Nanobody substitutions against a DUF2442 domain-containing protein

The target is a DUF2442 domain-containing protein from Comamonadaceae: MTETRPLLPRVTKVKTLDNFELLLEFKDGAVKSFDVKPYLEFPAFQRLKVGGMFAKAHVSHGTVVWDDMLDLAPETLYLKGVAHAGLPPMNQT

The starting nanobody, numbered sequentially along the chain, is: QVQLVESGGGLVQAGGSLRLACIASGRTSDIIARAWFRQAPGKEREFVAAIIEVLRGPYYGESVKGRFTISRDNAKNTVYLQMNRLKPEDTAVYFCAAYVLVIDYYGNSGSEEFWGQGTQVTVSS

This is the structural model for those sequences.
């Protein structure tokens, strides 16, 4: 089986929400939220609980990054994110 | 709800290699991370390697970085730990773990951990 899956959209914008959720815009215009709480018990994520570090999330190379150790898989964000139907892209303030 | 079975441990000379496998069964669709830990006699359990679904790449403990590689075969529900350039200090019981998404009593999301029974790795000098 050599069938390739379609390329999944990259993340173009991120906004942090309360309670460790991310609001994401993807290149195809989709807007989704992603819950980071299940991951906070892992050592790599624990520093996000402290000092406003979670709010420092930013887009780099098509995904959400906090630093070199926390570089999220955009495929996971897209496939497991919760769609927000009817919401405008975040580049509209 | 998840059962884990390790295999591939054994005796190996320093400088050698071993490949561990961890097969998951049961309700595997909610697994959000797979990991390897190790515990030498008289020491605390030490993190070795993990694949966390939300991270782009694997994560390694500093003492094994560059020598060990974690990988997965989703069709077989299996993660592997390729251990190269083994040292006597790597001697330990190696445990695999799986972390499963759950909603707690208050409606908050979190994870539940499941462990295998362990496989012995012994590296002789």
């Amino acid at each position: 089986m050599t069938e390739t899956r379609p390329l999944l959209p990259r993340v173009t914008k991120v906004k942090t929400l309360d309670n460790f959720e991310l609001l994401l815009e993807f290149k195809d215009g989709a807007v989704k939220s992603f819950d980071v709480k299940p991951y906070l018990e892992f050592p790599a994520f624990q520093r996000l609980k402290v000092g406003g570090m979670f709010a420092k999330a930013h887009v780099s190379h098509g995904t959400v990054v906090w630093d070199d150790m926390l570089d999220l898989a955009p495929e996971t964000l897209y496939l497991k994110g919760v769609a927000h139907a009817g919401l405008p892209p975040m580049n509209q303030t | 709800q998840v059962q884990l079975v390790e295999s591939g441990g054994g005796l190996v000379q320093a400088g050698g290699s071993l490949r561990l496998a961890c097969i998951a069964s049961g309700r595997t669709s909610d697994i959000i991370a797979r990991a390897w830990f190790r515990q030498a006699p008289g020491k605390e359990r030490e993190f070795v390697a993990a694949i966390i679904e939300v991270l782009r790449g694997p994560y390694y403990g500093e003492s094994v970085k560059g020598r060990f590689t974690i990988s997965r075969d989703n069709a077989k529900n299996t993660v592997y730990l390729q251990m190269n350039r083994l040292k006597p200090e790597d001697t330990a019981v190696y445990f695999c773990a799986a972390y499963v998404l759950v909603i707690d009593y208050y409606g908050n999301s979190g994870s539940e951990e499941f462990w295998g029974q362990g496989t012995q790795v012994t590296v002789s000098s």

All structures here are computed, so every effect on binding is a prediction rather than a measurement.

If R56K is applied to the binder, binding is predicted to go down. Arg56, in CDR2, lies against the target's loop residue Asp71, pairing with it backbone to backbone and forming a salt bridge. Lysine keeps the charge, yet the variant has no reliable placement on the target. Arginine's reach and broad guanidinium group may matter as much as its charge. The starting nanobody remains the working design.

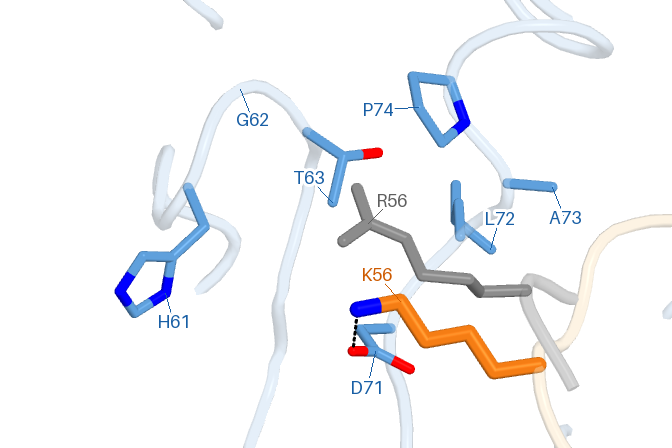
R56K beside target Asp71, Leu72 and Ala73, with the old side chain in gray, the new one in orange and target residues in blue. Throughout, dashed lines are the polar contacts of just the one model drawn; some don't hold up in repeat predictions, and the text doesn't count them.

With S109D, the binder is expected to be looser than the working design. Ser109, in CDR3, hydrogen-bonds to the target's Asp35 and rests against its Pro38. The aspartate variant does not dock convincingly, plausibly because a hydrogen-bond donor has given way to a negative charge facing another acid.

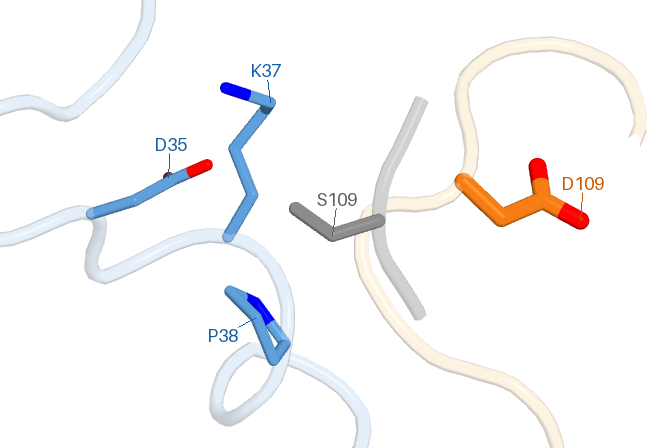
S109D with target Asp35, Lys37 and Pro38.

V54I seems to diminish predicted affinity. Val54 of CDR2 sits among the target's Phe34, Tyr39, Phe45, Leu72 and Thr76, and makes a backbone hydrogen bond with its Ala73. Isoleucine adds just one carbon, but the modelled complex becomes uncertain. I suspect valine already fills this largely hydrophobic pocket.

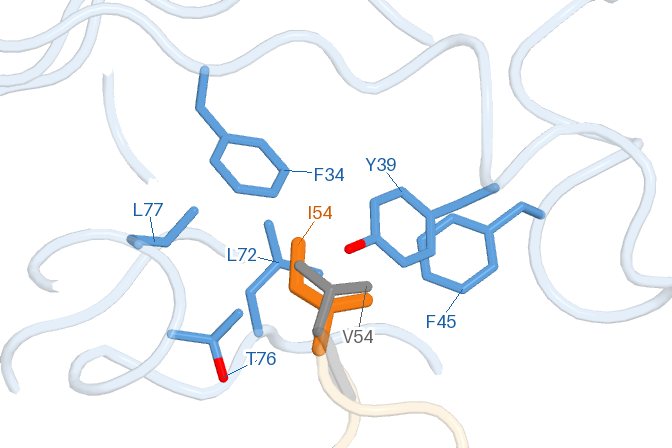
V54I among target Phe34, Tyr39, Phe45, Leu72 and Thr76.

Applying A33M, V54F and R56Y together lowers computed binding. Ala33, in CDR1, ordinarily touches the target's Phe42, Val54 occupies the pocket, and Arg56 holds the target's Asp71. No dependable arrangement emerges with the three replacements. Crowding at positions 33 and 54 or the missing salt bridge could each be responsible, and this design cannot separate them.

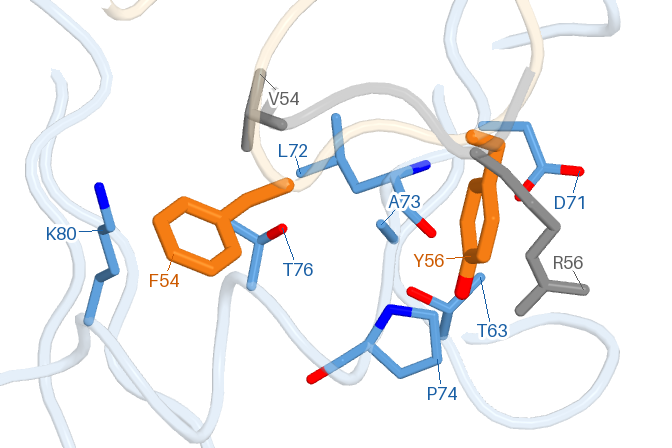
V54F and R56Y, laid onto the earlier design's pose, near target Asp71, Leu72, Ala73 and Thr76.

The E53V design is predicted to bind more loosely than the working design. Glu53, in CDR2, forms a salt bridge with the target's Lys80, and a hydrogen bond involving backbone links it to the target's Thr76. With valine, the binder's position is unresolved. A nonpolar side chain cannot pair with the lysine, which probably accounts for some of the loss.

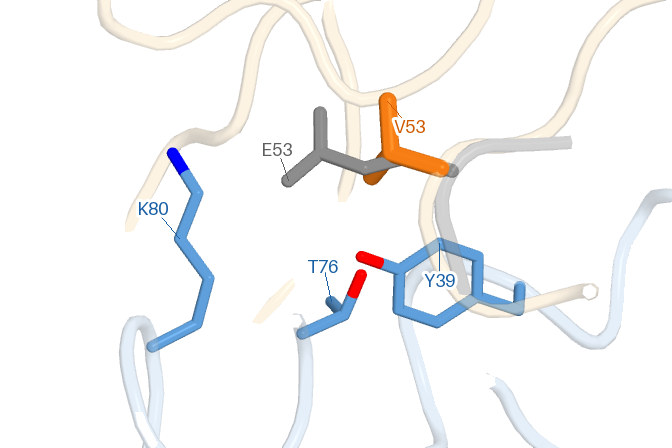
E53V with target Tyr39, Thr76 and Lys80.

L55I appears to reduce modelled affinity. Leu55, in CDR2, leans on the target's Phe45 and Leu70, whereas the isoleucine version finds no trustworthy fit. The two side chains are equally large and similarly greasy, so shape is the likelier issue. Branching next to the backbone may be awkward between binder residues 54 and 56, which both make main-chain hydrogen bonds to the target.

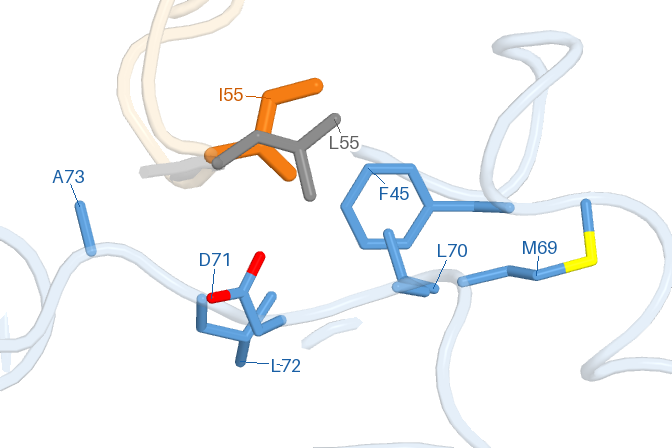
L55I with target Phe45, Leu70 and the adjoining loop.

If R56Y is made on its own, binding is expected to fall. Tyrosine cannot reproduce arginine's salt bridge to the target's Asp71, and the prediction gives no firm pose in which to look for compensating contacts. This substitution is therefore unfavorable even without the changes at positions 33 and 54.

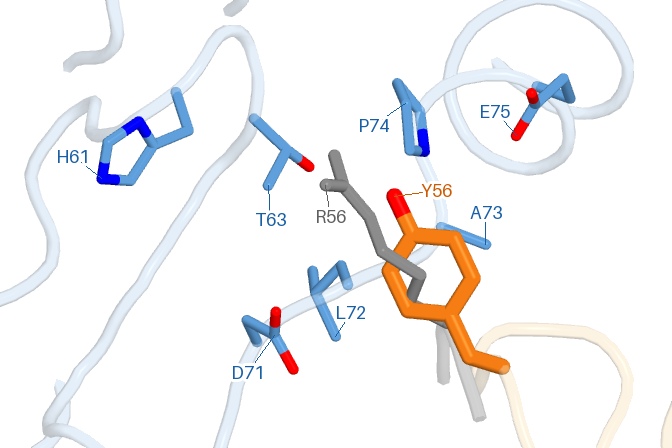
R56Y near target His61, Thr63, Asp71 and Ala73.

With L55P, the computed interaction is looser than that of the working design. Leucine's contacts with the target's Phe45 and Leu70 have no clear counterpart, since the variant cannot be placed with confidence. Proline restricts the backbone and removes an amide hydrogen, so it may, like isoleucine, disturb the shape of CDR2.

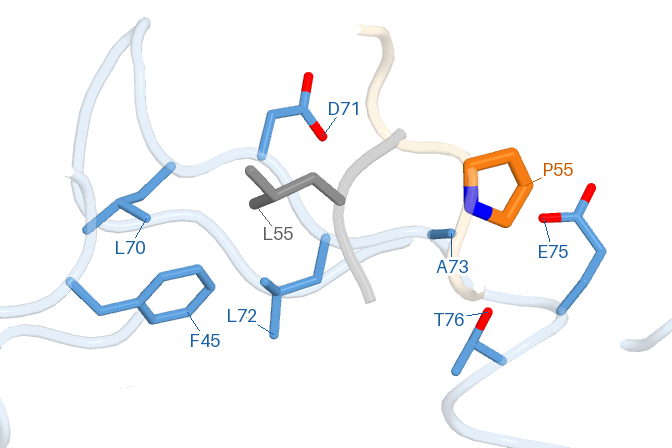
L55P, laid onto the earlier design's pose, near target Phe45, Leu70 and Asp71.

R56P seems to weaken predicted binding. Arg56 engages the target's Asp71 through both side chain and main chain, and proline threatens both links, having no charge and no amide hydrogen to donate. The resulting complex is too uncertain to show which matters more.

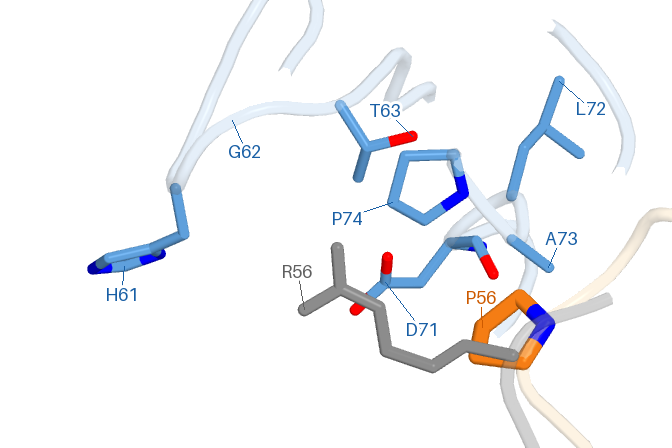
R56P, laid onto the earlier design's pose, beside target Asp71, Leu72 and Ala73.

If the binder takes I32V, predicted binding goes down. Ile32, in CDR1, spans the target's helical Pro38 and Tyr39 and the nearby loop residue Phe42. The valine variant has no well-defined docking. Being a carbon shorter, valine may be unable to cover all three rings.

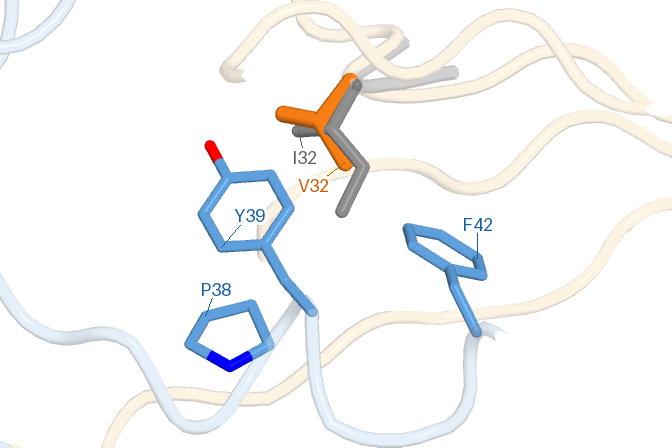
I32V against target Pro38, Tyr39 and Phe42.

S109L is expected to leave the binder looser than the working design. Leucine might suit the target's Pro38, but it gives up serine's hydrogen bond to the target's Asp35, and the model does not settle on a complex. Taken with the aspartate result, this suggests that the position prefers a small hydrogen-bond donor.

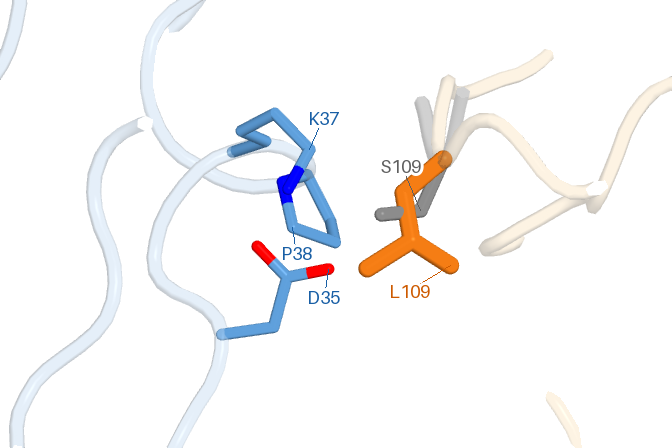
S109L, laid onto the earlier design's pose, with target Asp35, Lys37 and Pro38.

I52E appears to lower computed affinity. Ile52, in CDR2, nestles against the target's aromatic Tyr39, Phe42 and Phe45. Glutamate yields no credible binding mode, presumably because burying a carboxylate among those rings would strip its water without supplying a countercharge. The working design is still the starting sequence.

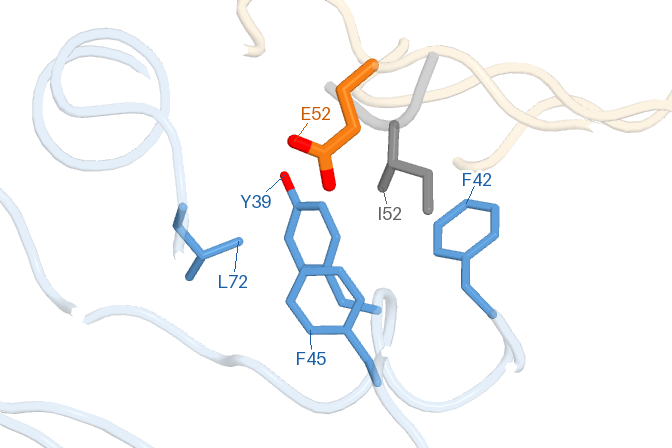
I52E among target Tyr39, Phe42, Phe45 and Leu72.

If S111N is applied, binding is predicted to go up substantially. Ser111, in CDR3, only grazes the target's Pro38 and Glu41, while asparagine hydrogen-bonds to the backbone of Pro38. Its longer side chain apparently reaches a carbonyl that serine leaves unused, which could help fix CDR3 against the helix. Elsewhere, the binder's Arg56 gains contact with the target's Ala73, and Ile52 loses contact with the target's Phe45. This becomes the working design.

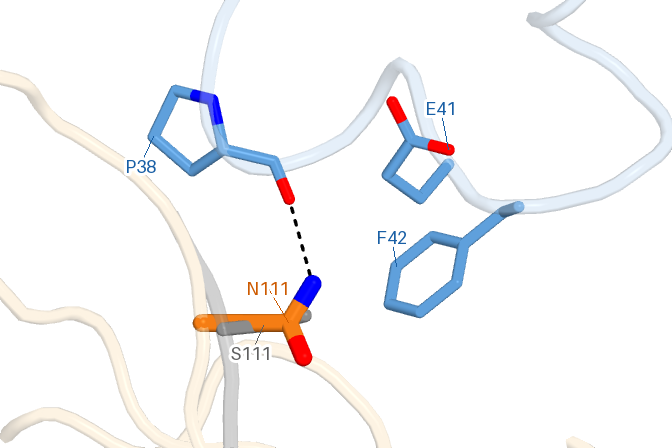
S111N with target Pro38, Glu41 and Phe42.

With I32K, the binder is expected to be much looser than the new working design. Isoleucine's packing against the target's Pro38, Tyr39 and Phe42 gives way to a complex that cannot be modelled reliably. Lysine has the length that valine lacks, but it brings a charge to a largely nonpolar patch, so both size and hydrophobicity seem to count. Ile32 stays.

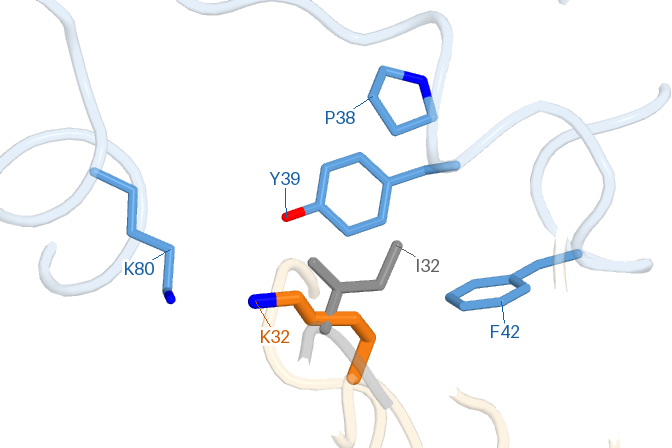
I32K near target Pro38, Tyr39, Phe42 and Lys80.

E53D seems to enhance predicted affinity. Like glutamate, aspartate keeps the salt bridge to the target's Lys80 and both the packing and the backbone hydrogen bond with its Thr76. It also hydrogen-bonds to the target's Tyr39 and lies against Tyr39 and Lys80. The shorter side chain appears to put the carboxylate where it can serve two partners, neither of which valine could satisfy. Asp53 joins Asn111 in the working design.

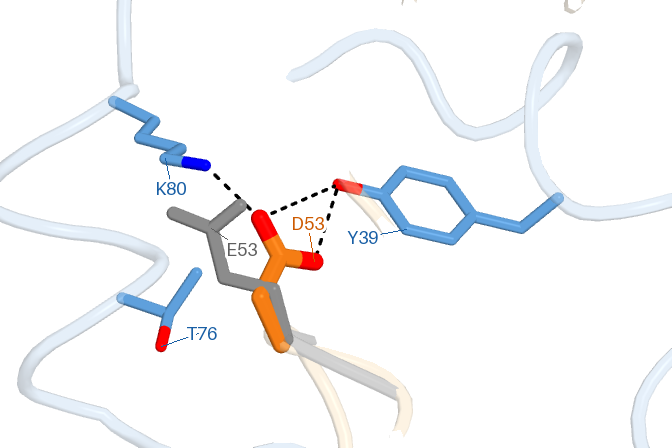
E53D with target Tyr39, Thr76 and Lys80.

When I31T, L55A and G57S are applied together, computed binding goes up. Position 31, in CDR1, only brushes the target's Lys80 before and after, and position 57, in CDR2, makes no lasting contact in either form. Leu55 has been resting on the target's Phe45, while alanine merely skims its Phe45, Asp71 and Ala73.

The new contacts belong to neighboring binder residues. Ile52 recovers the target's Phe45, and Arg56 regains its packing and backbone hydrogen bond with the target's Asp71 while letting go of Ala73. A small, unbranched residue at 55 may let CDR2 seat better, which would fit the isoleucine and proline results, but no single substitution can take the credit. All three are carried forward.

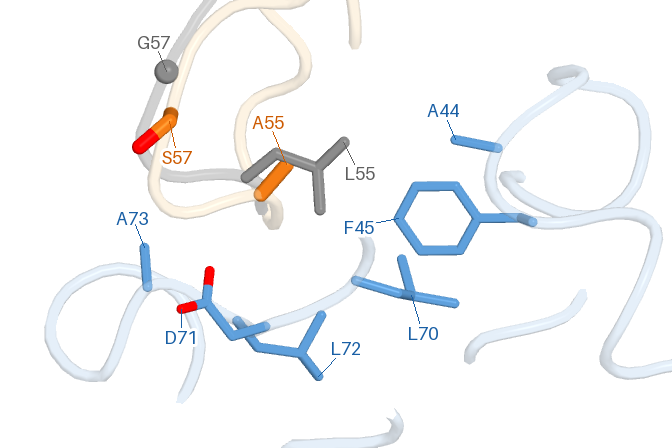
L55A and G57S near target Ala44, Phe45, Leu70 and Asp71.

The design combining D53P, A55L and S57G is predicted to be far looser than the working design, and its placement on the target is uncertain. It restores the earlier residues at the lightly engaged position 55 and the noncontacting position 57, and removes the carboxylate that binds the target's Tyr39 and Lys80. Since Leu55 and Gly57 are compatible with docking in earlier designs, proline is my main suspect, though it is not tested alone.

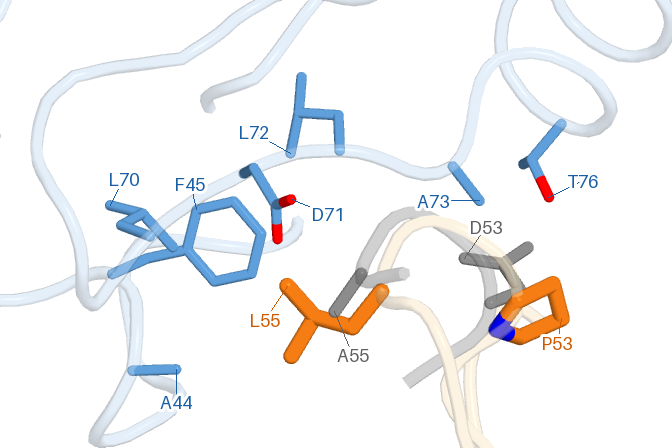
D53P and A55L near target Phe45, Leu70, Ala73 and Thr76.

Together, I32V, Y99A and N111R seem to diminish modelled affinity sharply. Val32 keeps the target's Tyr39 but loses its Pro38 and Phe42. In CDR3, Ala99 still touches the target's Phe42, though it has much less surface to offer than tyrosine. Arg111 also retains Phe42 but lacks asparagine's hydrogen bond to the Pro38 backbone. Farther off, the binder's Tyr59 loses a hydrogen bond to the backbone of the target's Met69, and Ala55 gains packing against its Phe45. The grip around Pro38 looks thinner, but the blame cannot be divided, and none of the three is kept.

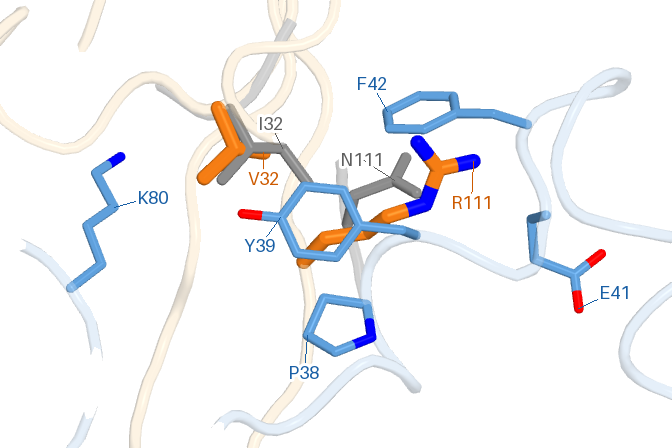
I32V and N111R with target Pro38, Tyr39, Glu41 and Phe42.

If R56M is applied to the binder, predicted binding drops steeply. Methionine preserves the backbone hydrogen bond and packing with the target's Asp71 and adds contacts with its Leu72 and Ala73, but the salt bridge is gone. Here too, Ala55 settles onto the target's Phe45 and Tyr59 loses its bond to the Met69 backbone. Extra nonpolar contact apparently cannot replace the ion pair, and the lysine result suggests that the pair needs arginine's geometry. Arg56 stays.

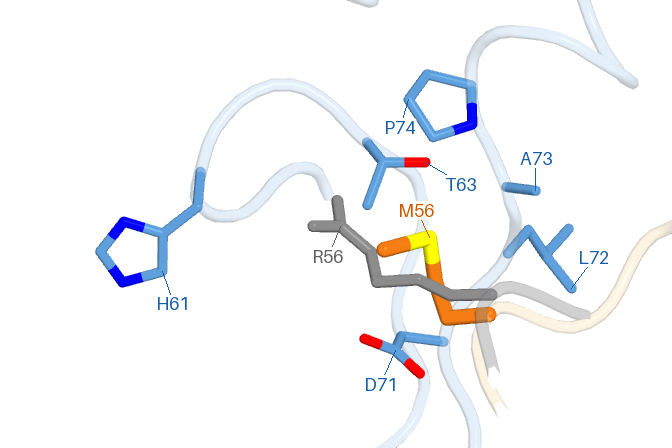
R56M beside target Asp71, Leu72 and Ala73.

The best design overall carries I31T, E53D, L55A, G57S and S111N. It has a confidently modelled interface and is predicted to bind far better than the starting nanobody.

Its sequence is: QVQLVESGGGLVQAGGSLRLACIASGRTSDTIARAWFRQAPGKEREFVAAIIDVARSPYYGESVKGRFTISRDNAKNTVYLQMNRLKPEDTAVYFCAAYVLVIDYYGNSGNEEFWGQGTQVTVSS

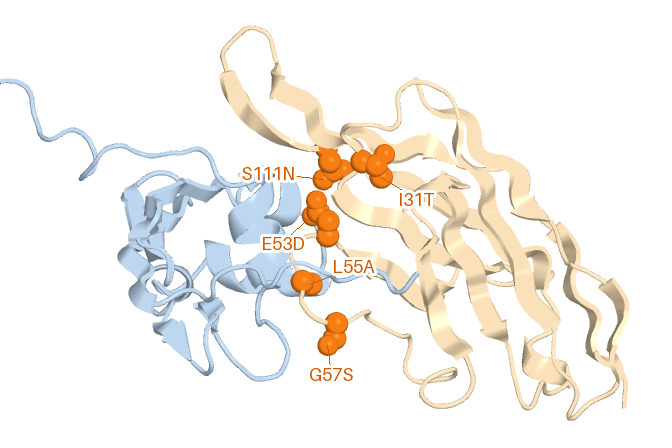
The whole final complex, with the target in pale blue, the binder in pale orange and side chains that differ from the start as orange spheres.

The predictions favor a binder that covers the target's nonpolar surface with closely fitted side chains. Valine at binder position 54 suits the pocket bounded by the target's Phe34, Tyr39, Phe45, Leu72 and Thr76, and isoleucines at 32 and 52 suit the rings of its Pro38, Tyr39, Phe42 and Phe45. The binder's Ala33, Tyr99, Leu101 and Tyr59 extend that coverage, although none is varied alone.

Around this core, the models prefer specific polar partners: aspartate at 53 for the target's Tyr39 and Lys80, arginine at 56 for its Asp71, serine at 109 for its Asp35, and asparagine at 111 for the backbone of its Pro38. Alanine serves at 55, at least alongside Thr31 and Ser57. The predictions argue against charges at 32 or 52, a shorter side chain at 32, more bulk at 54, isoleucine at 55, proline in the contacting stretch of CDR2, and giving up any of those polar partners for a hydrophobic residue. Even conservative substitutions need checking, because this surface appears to distinguish side chains that differ by a single carbon.